# Fitting a helical minibinder to a basic face of a YhaV toxin

A surface crowded with arginine and lysine poses an awkward chemical problem. Its charges offer partners for acidic side chains, but they are flexible and well hydrated, and burying them costs energy. This site, on a Shewanella YhaV family toxin from a type II toxin-antitoxin system, mixed such residues with a loop bearing nonpolar side chains and exposed backbone.

Target sequence: MNWAKLWHPIYEEKYLALLTLVEREIEHSPEHFYESKIYKFFECVTDCMENRIFIDPTLPEFVLGNTLGKEHRDWRRAKKGMPNRYRLFFKYATVNEHIVLAWFNDENTLRKAGSKTDVYEVFKKMLSRGEIPSDMQELITASSVTKIQKIT

The starting 80-residue minibinder: MKDYKKMTLEEQEDELEDLYDDIVDLVNEIEYLQKKIESKGLSSGTLATIKKELQRVKEYLKKVLKEFDEVLEEYKKKIQ

Co-folded model of the target and the binder:
Amino acid sequence: MNWAKLWHPIYEEKYLALLTLVEREIEHSPEHFYESKIYKFFECVTDCMENRIFIDPTLPEFVLGNTLGKEHRDWRRAKKGMPNRYRLFFKYATVNEHIVLAWFNDENTLRKAGSKTDVYEVFKKMLSRGEIPSDMQELITASSVTKIQKIT
Amino acid sequence: MKDYKKMTLEEQEDELEDLYDDIVDLVNEIEYLQKKIESKGLSSGTLATIKKELQRVKEYLKKVLKEFDEVLEEYKKKIQ
């Protein structure tokens, strides 16, 4: 498969903000930045998207069932490769070979069943408010090609 | 690959909850795919694709159940 690899503006903004924090860490500690929590998290997110999702978005490990509601069951989430209680949400369409990365949570929205800040409750609200389109064509139209920068 | 023996008790509890969530998601997906197989109007190619997906999900569920059992056994050892 030759996937088109897109990200929604919300994902892009979050990812680039994370990169900015990593760049500050490199400036402050050029020989030890790789030991920081912020760098390790950035590497987890980058590795998850590049080496898991972009390799095969169809893996059963990404299946979400009815967690977001029956109308949103074609959404997927990655857990492996992410730190504990973190999730990375995406959609794909085999027909037109598109993958769209939509969102990942942070320390304020960790997975915690029953909590209003639970990652799944937060993402459900984003979908219901239309902050991220759930329709695949609308999602593609709102998204841009990923531009992943290597840290050197 | 996680080393469950090196996990703290709290980390093992978190992992068990995480694996349980996976089990629920996979069971729901299996039920969904089984219902799709029973629906009308599917081409033979579409039906074959759904049946293959069902098998992939079932195989992954077996893997997750085994992992759950392994973590649970290590957890039991720590709380004795």

All structures and outcomes here were computed, and none was measured in an assay.

In the starting model, the binder's first helix laid D18, D21, D22, D25 and E29 along the target's basic residues, with Y32 against target R73. From the second helix, R56 and Y60 flanked target P60. Each trial modified the best design so far, called the current lead, beginning with this one.

## Trial 1: D25W and L26K

Carrying D25W and L26K, the binder formed a far weaker predicted interaction than the starting design. On the first helix, D25 had touched target L64, hydrogen-bonded to T67 and paired with R77, while binder L26 grazed target P60 and V63. Neither replacement found a stable partner, and the binder docked differently. A bulky indole in a polar niche or an added positive charge could each have been responsible. Both were dropped.

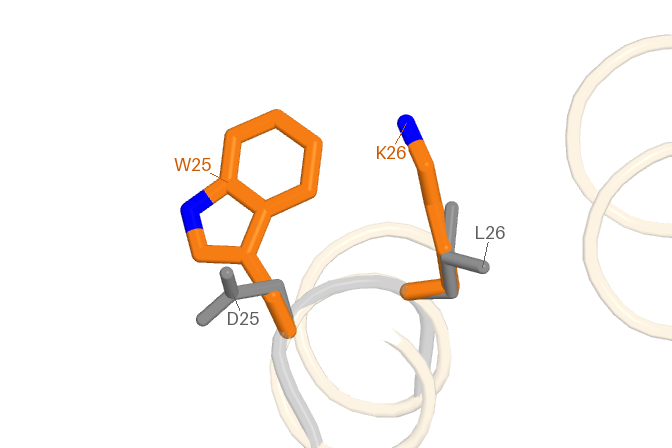
D25W and L26K, with the old binder overlaid on the new pose, old side chains gray and new ones orange; no target residue (blue in the close-ups) is near enough to be drawn. These views use one predicted model apiece and draw its polar contacts as dashes; the text goes by what most predictions agree on, which may be fewer bonds.

## Trial 2: D18E

With D18E present, the binder's predicted hold on the target tightened. Glutamate kept the salt bridges to target K79 and R87 and the backbone hydrogen bond to K79. It also lay against K79 and hydrogen-bonded to the backbone of R85, probably thanks to its extra methylene. Further along, binder D21 picked up target R87, and binder N28 met target G65 and N66. This became the current lead.

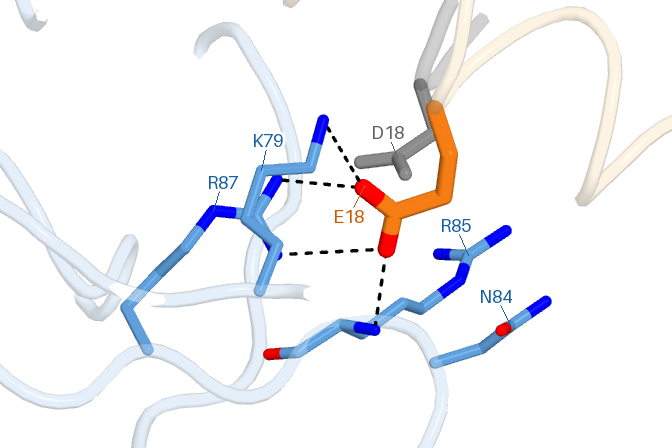
D18E beside target K79, N84, R85 and R87.

## Trial 3: E15V and E53R

In silico, the E15V/E53R variant's affinity declined relative to the current lead. Both glutamates had been peripheral, E15 on the first helix near target N84 and E53 on the second near target T58. Valine made no lasting contact, and arginine brought a positive charge close to target R76. The new contacts of binder D21 and N28 disappeared too. Repulsion was a plausible cause, though the substitutions were not tested separately. Neither was kept.

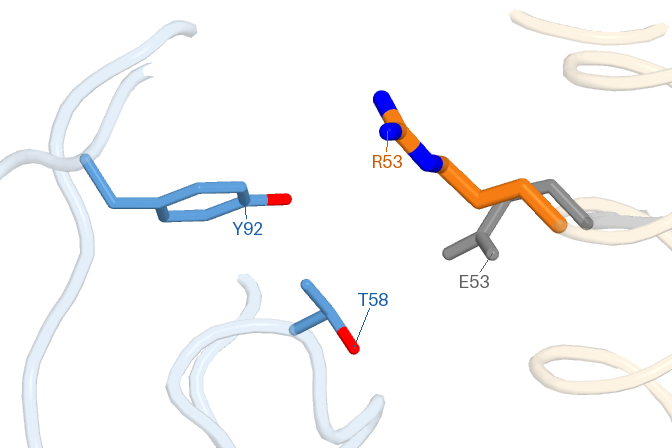
E53R with target T58 and Y92.

## Trial 4: D14R

D14R was predicted to be unfavorable for binding. At the edge of the interface on the first helix, D14 had formed a salt bridge with target R85; arginine merely rested against it. Binder E18 also lost its bond to the R85 backbone, and binder D21 its pairing with target R87. In this background, the charge reversal seemed to unsettle its neighbors. D14 stayed.

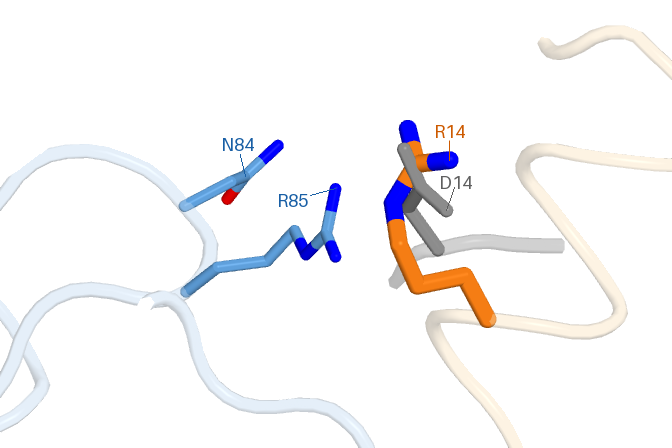
D14R next to target N84 and R85.

## Trial 5: V57Y

Modeling suggested that, upon V57Y, the binder retained about the same affinity. The second-helix valine had only brushed target P60. The tyrosine ring covered both P60 and V63, and binder D25 and L26 also settled against V63. The additional packing brought no clear benefit, and the current lead stood.

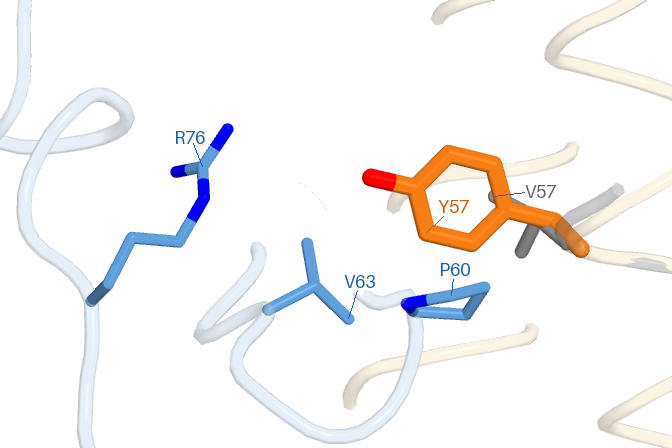
V57Y with target P60, V63 and R76.

## Trial 6: D21E and D25N

With D21E and D25N, predicted binding went up. In the middle of the first helix, D21 had paired with target R87 and R111. The longer glutamate added R77 and K79, and both touched and hydrogen-bonded to target Y120. N25 gave up the salt bridge to R77 but kept target L64 and T67, and gained a hydrogen bond to the V63 backbone. An amide can donate such a bond, which a carboxylate cannot.

Binder L26 also closed onto target P60, although a few contacts faded, including that of binder E18 with the target R85 backbone. The two substitutions may have been complementary, with E21 taking over R77 from position 25. Both were carried into the new current lead.

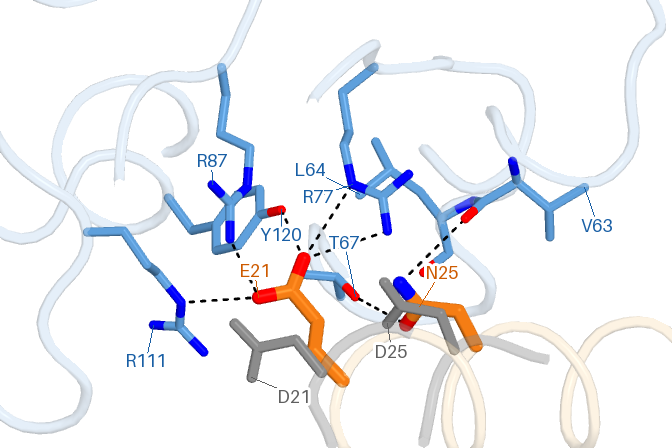
D21E and D25N among target V63, L64, T67, R77, R87, R111 and Y120.

## Trial 7: E18Y and D22K

Carrying E18Y and D22K, the binder formed a predicted interaction that roughly matched the current lead's. Y18 simply leaned on target K79, losing the salt bridges to K79 and R87. K22, a turn along the helix, lost the aspartate's pairings with target R77 and K79. The other acids rearranged: binder D14 moved to target K79 and binder E17 to target R111, both giving up salt bridges to R85. That reshuffling may have cushioned the losses. Neither substitution was adopted.

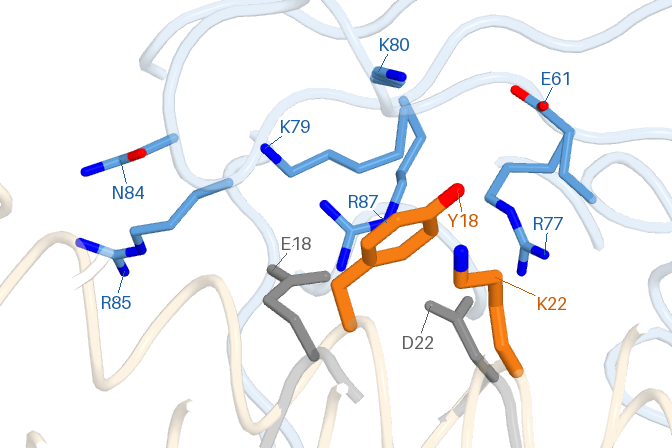
E18Y and D22K with target E61, R77, K79, K80, N84, R85 and R87.

## Trial 8: V57F

With V57F present, the binder's modelled grip held about steady. Like tyrosine before it, phenylalanine reached across target P60 and V63, where valine had hardly made contact. This patch apparently accommodated an aromatic ring at position 57 without rewarding it, and valine remained.

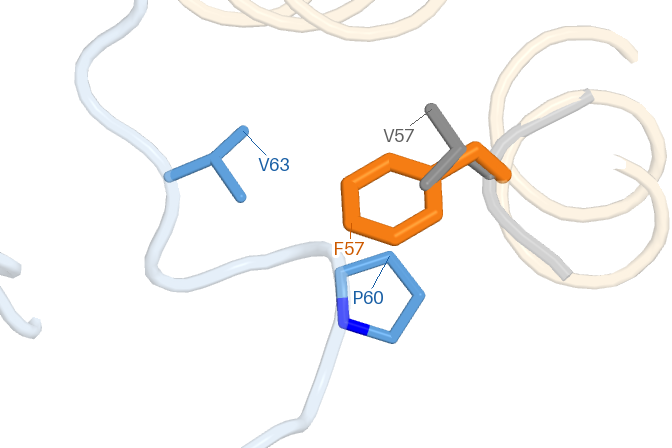
V57F against target P60 and V63.

## Trial 9: Y32E and R56W

In silico, the Y32E/R56W variant's affinity fell far below the current lead's. Y32, late in the first helix, had lain against target R73, and glutamate found no durable partner despite its complementary charge. On the second helix, R56 had hydrogen-bonded to target T58 and packed against P60, which tryptophan only skimmed. Salt bridges from binder D14, E17 and E21 were lost as well. The damage could not be assigned to either substitution alone, and both were discarded.

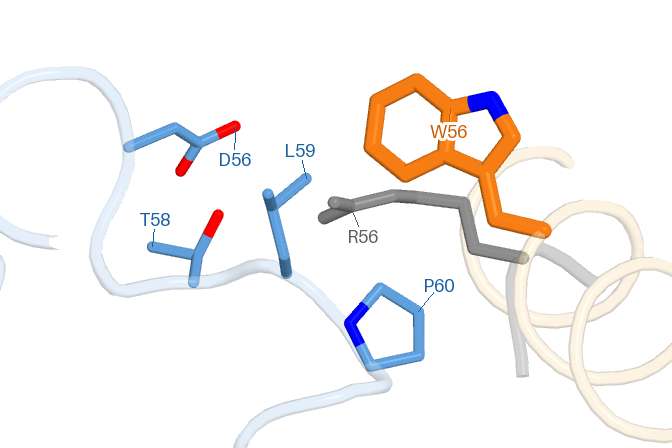
R56W near target D56, T58, L59 and P60.

## Trial 10: E21G and E29Y

Together, E21G and E29Y were computed to be unfavorable. Glycine removed the whole network that E21 had made with the target's basic cluster and Y120, and it is also a poor helix former. Y29 kept the contact with target V63, exchanged the R73 salt bridge for packing, and hydrogen-bonded to R76. Binder D14 and E17 let go of target R85. Losing E21 seemed the likelier cause, and the current lead was retained.

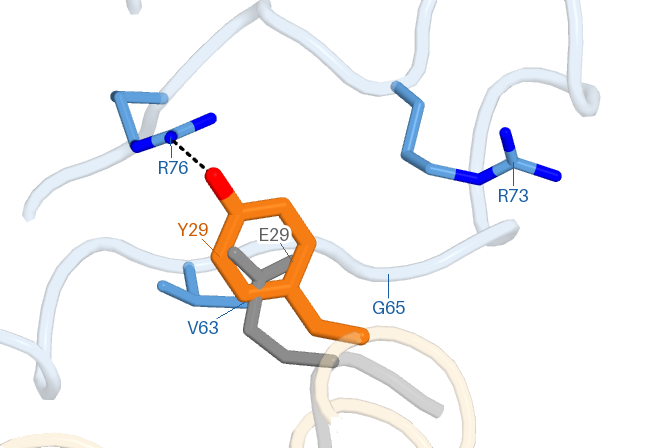
E29Y with target V63, G65, R73 and R76.

## Trial 11: E29K

Modeling suggested that, upon E29K, the binder lost a great deal of affinity. E29 had rested on target V63 and paired with R73. Lysine did neither and sat close to target R76, like charge against like. The binder shifted, and contacts of D14, E17 and E18 broke several helical turns away. This single substitution argued that position 29 helped set the register of the helix. It was rejected.

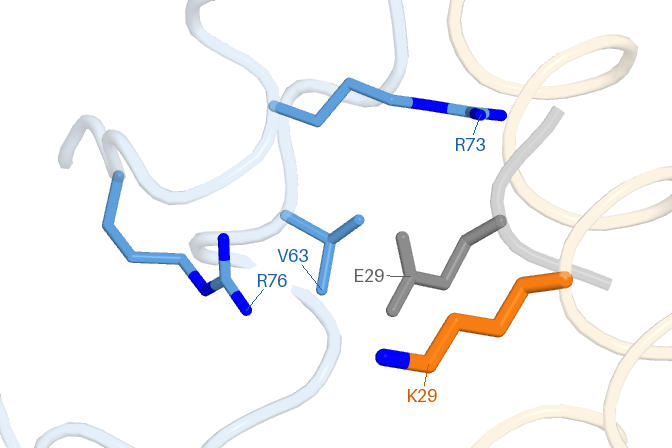
E29K with target V63, R73 and R76.

## Trial 12: N25D and E29K

With N25D and E29K, predicted binding went down. K29 again lacked the salt bridge to target R73 and approached R76, but this time stayed on V63. D25 regained target R77 and traded a backbone hydrogen bond with V63 for one with G65, while binder L26 left target P60. The decline was smaller than with E29K alone, so the restored acid may have partly offset the lysine. The pair was not kept.

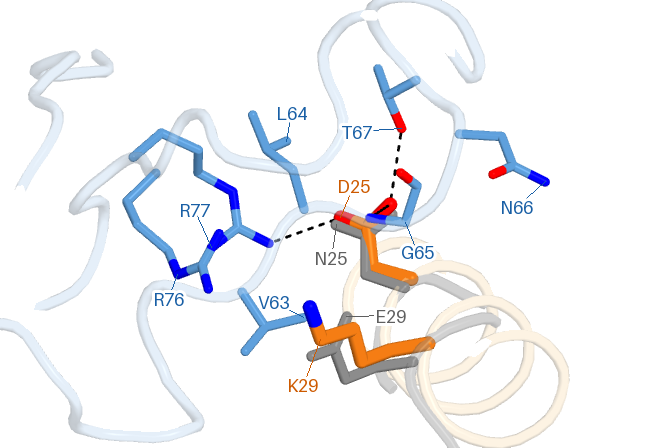
N25D and E29K with target V63, L64, G65, N66, T67, R76 and R77.

## Trial 13: R56T

Carrying R56T, the binder was predicted to engage the target about as strongly as the current lead. Threonine lost the hydrogen bond to target T58 but still packed against P60, so that bond appeared dispensable. This suggested that the loss in trial 9 came from tryptophan's bulk, from Y32E, or from both. R56 stayed.

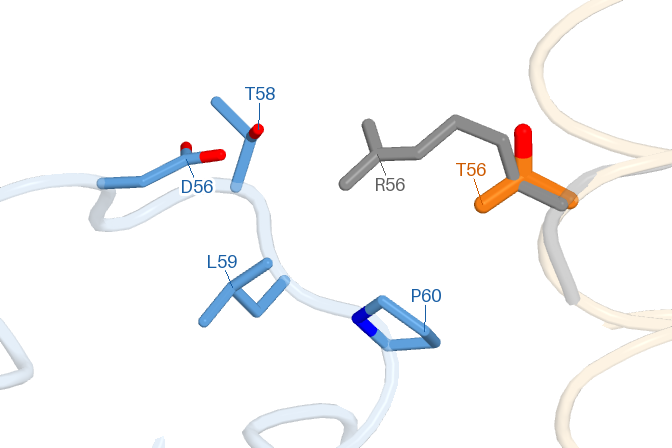
R56T near target D56, T58, L59 and P60.

## Trial 14: D14R

With D14R present in the current lead, the predicted hold was essentially unchanged. Arginine only grazed target N84, and the salt bridges from binder D14 and E17 to target R85 both disappeared. The same substitution had been costly in trial 4, before E21 and N25 were installed. Perhaps the better-anchored center now made this edge less important. It was not adopted.

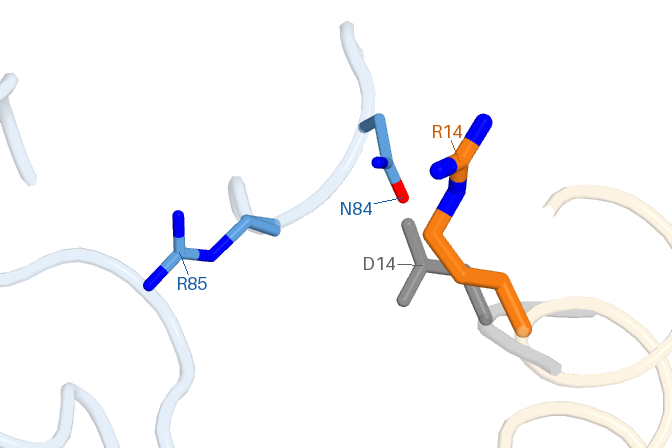
D14R beside target N84 and R85.

## Trial 15: Y32F

In silico, the Y32F variant's affinity was on par with the current lead's. Phenylalanine lay against target R73 just as tyrosine had, which suggested that the ring supplied the contact and the hydroxyl added little. Tyrosine was retained.

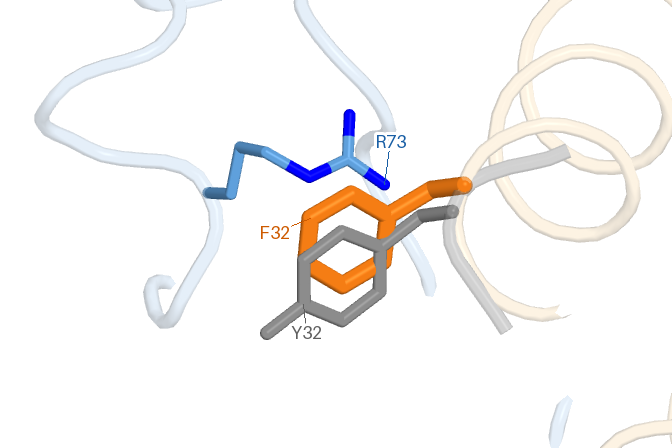
Y32F against target R73.

## Trial 16: E18D and Y60F

E18D and Y60F together had no clear predicted effect. D18 preserved the interactions with target K79 and R87. On the second helix, F60 still covered target P60 and E61 but could not hydrogen-bond to K80. Binder E17 lost target R85, and binder E21 lost target K79. The advantage of glutamate in trial 2 may have depended on its background, since its bond to the R85 backbone had already gone in trial 6. The current lead stood.

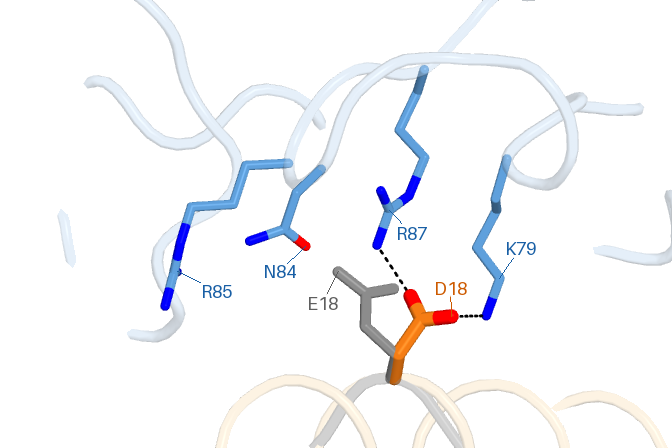
E18D with target K79, N84, R85 and R87.

## Trial 17: E21D and E53L

Modeling suggested that, upon E21D and E53L, the binder lost affinity. The shorter D21 reached only target R111, abandoning R77, K79, R87 and Y120. L53 remained as marginal to target T58 as the glutamate had been. Because the charge at position 21 was unchanged, the contacts pointed to lost reach, although E53L could have contributed. Neither was kept.

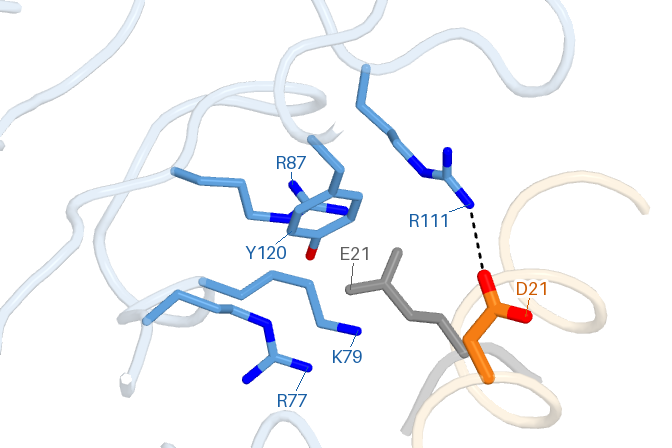
E21D with target R77, K79, R87, R111 and Y120.

## The final design

The best design overall came from trial 6 and carried D18E, D21E and D25N. Its interface was modelled with confidence, and it was predicted to bind better than the starting design.

Final sequence: MKDYKKMTLEEQEDELEELYEDIVNLVNEIEYLQKKIESKGLSSGTLATIKKELQRVKEYLKKVLKEFDEVLEEYKKKIQ

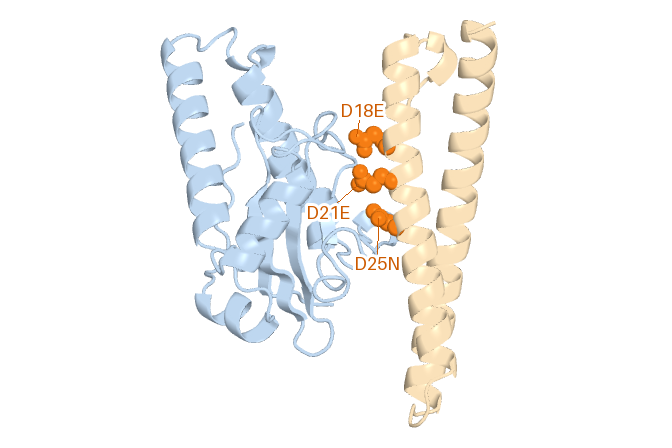
The final complex, with the target pale blue, the binder pale orange and the side chains that differ from the start as orange spheres.

## What this target wants

The predictions favored an acidic first helix with side chains long enough to be shared among the target's charges. Binder E21 appeared central, reaching target R77, K79, R87, R111 and Y120; variants that shortened or removed it fared worse. Binder E29, paired with target R73, had the clearest support from a single substitution. Alongside E21, asparagine at binder position 25 suited the loop around target V63, L64 and T67.

Binder positions 14, 18 and 22 also supplied salt bridges, with glutamate favored at 18 early on, but they tolerated change once E21 and N25 were present. The packing contacts were compatible with either tyrosine or phenylalanine at binder positions 32 and 60, and with arginine or threonine at 56. An aromatic ring at 57 offered no predicted gain.

Above all, the predictions argued against positive charge near target R76, seen with lysine at binder position 29 and, less conclusively, arginine at 53. They also disfavored D25W with L26K and Y32E with R56W, though only as pairs.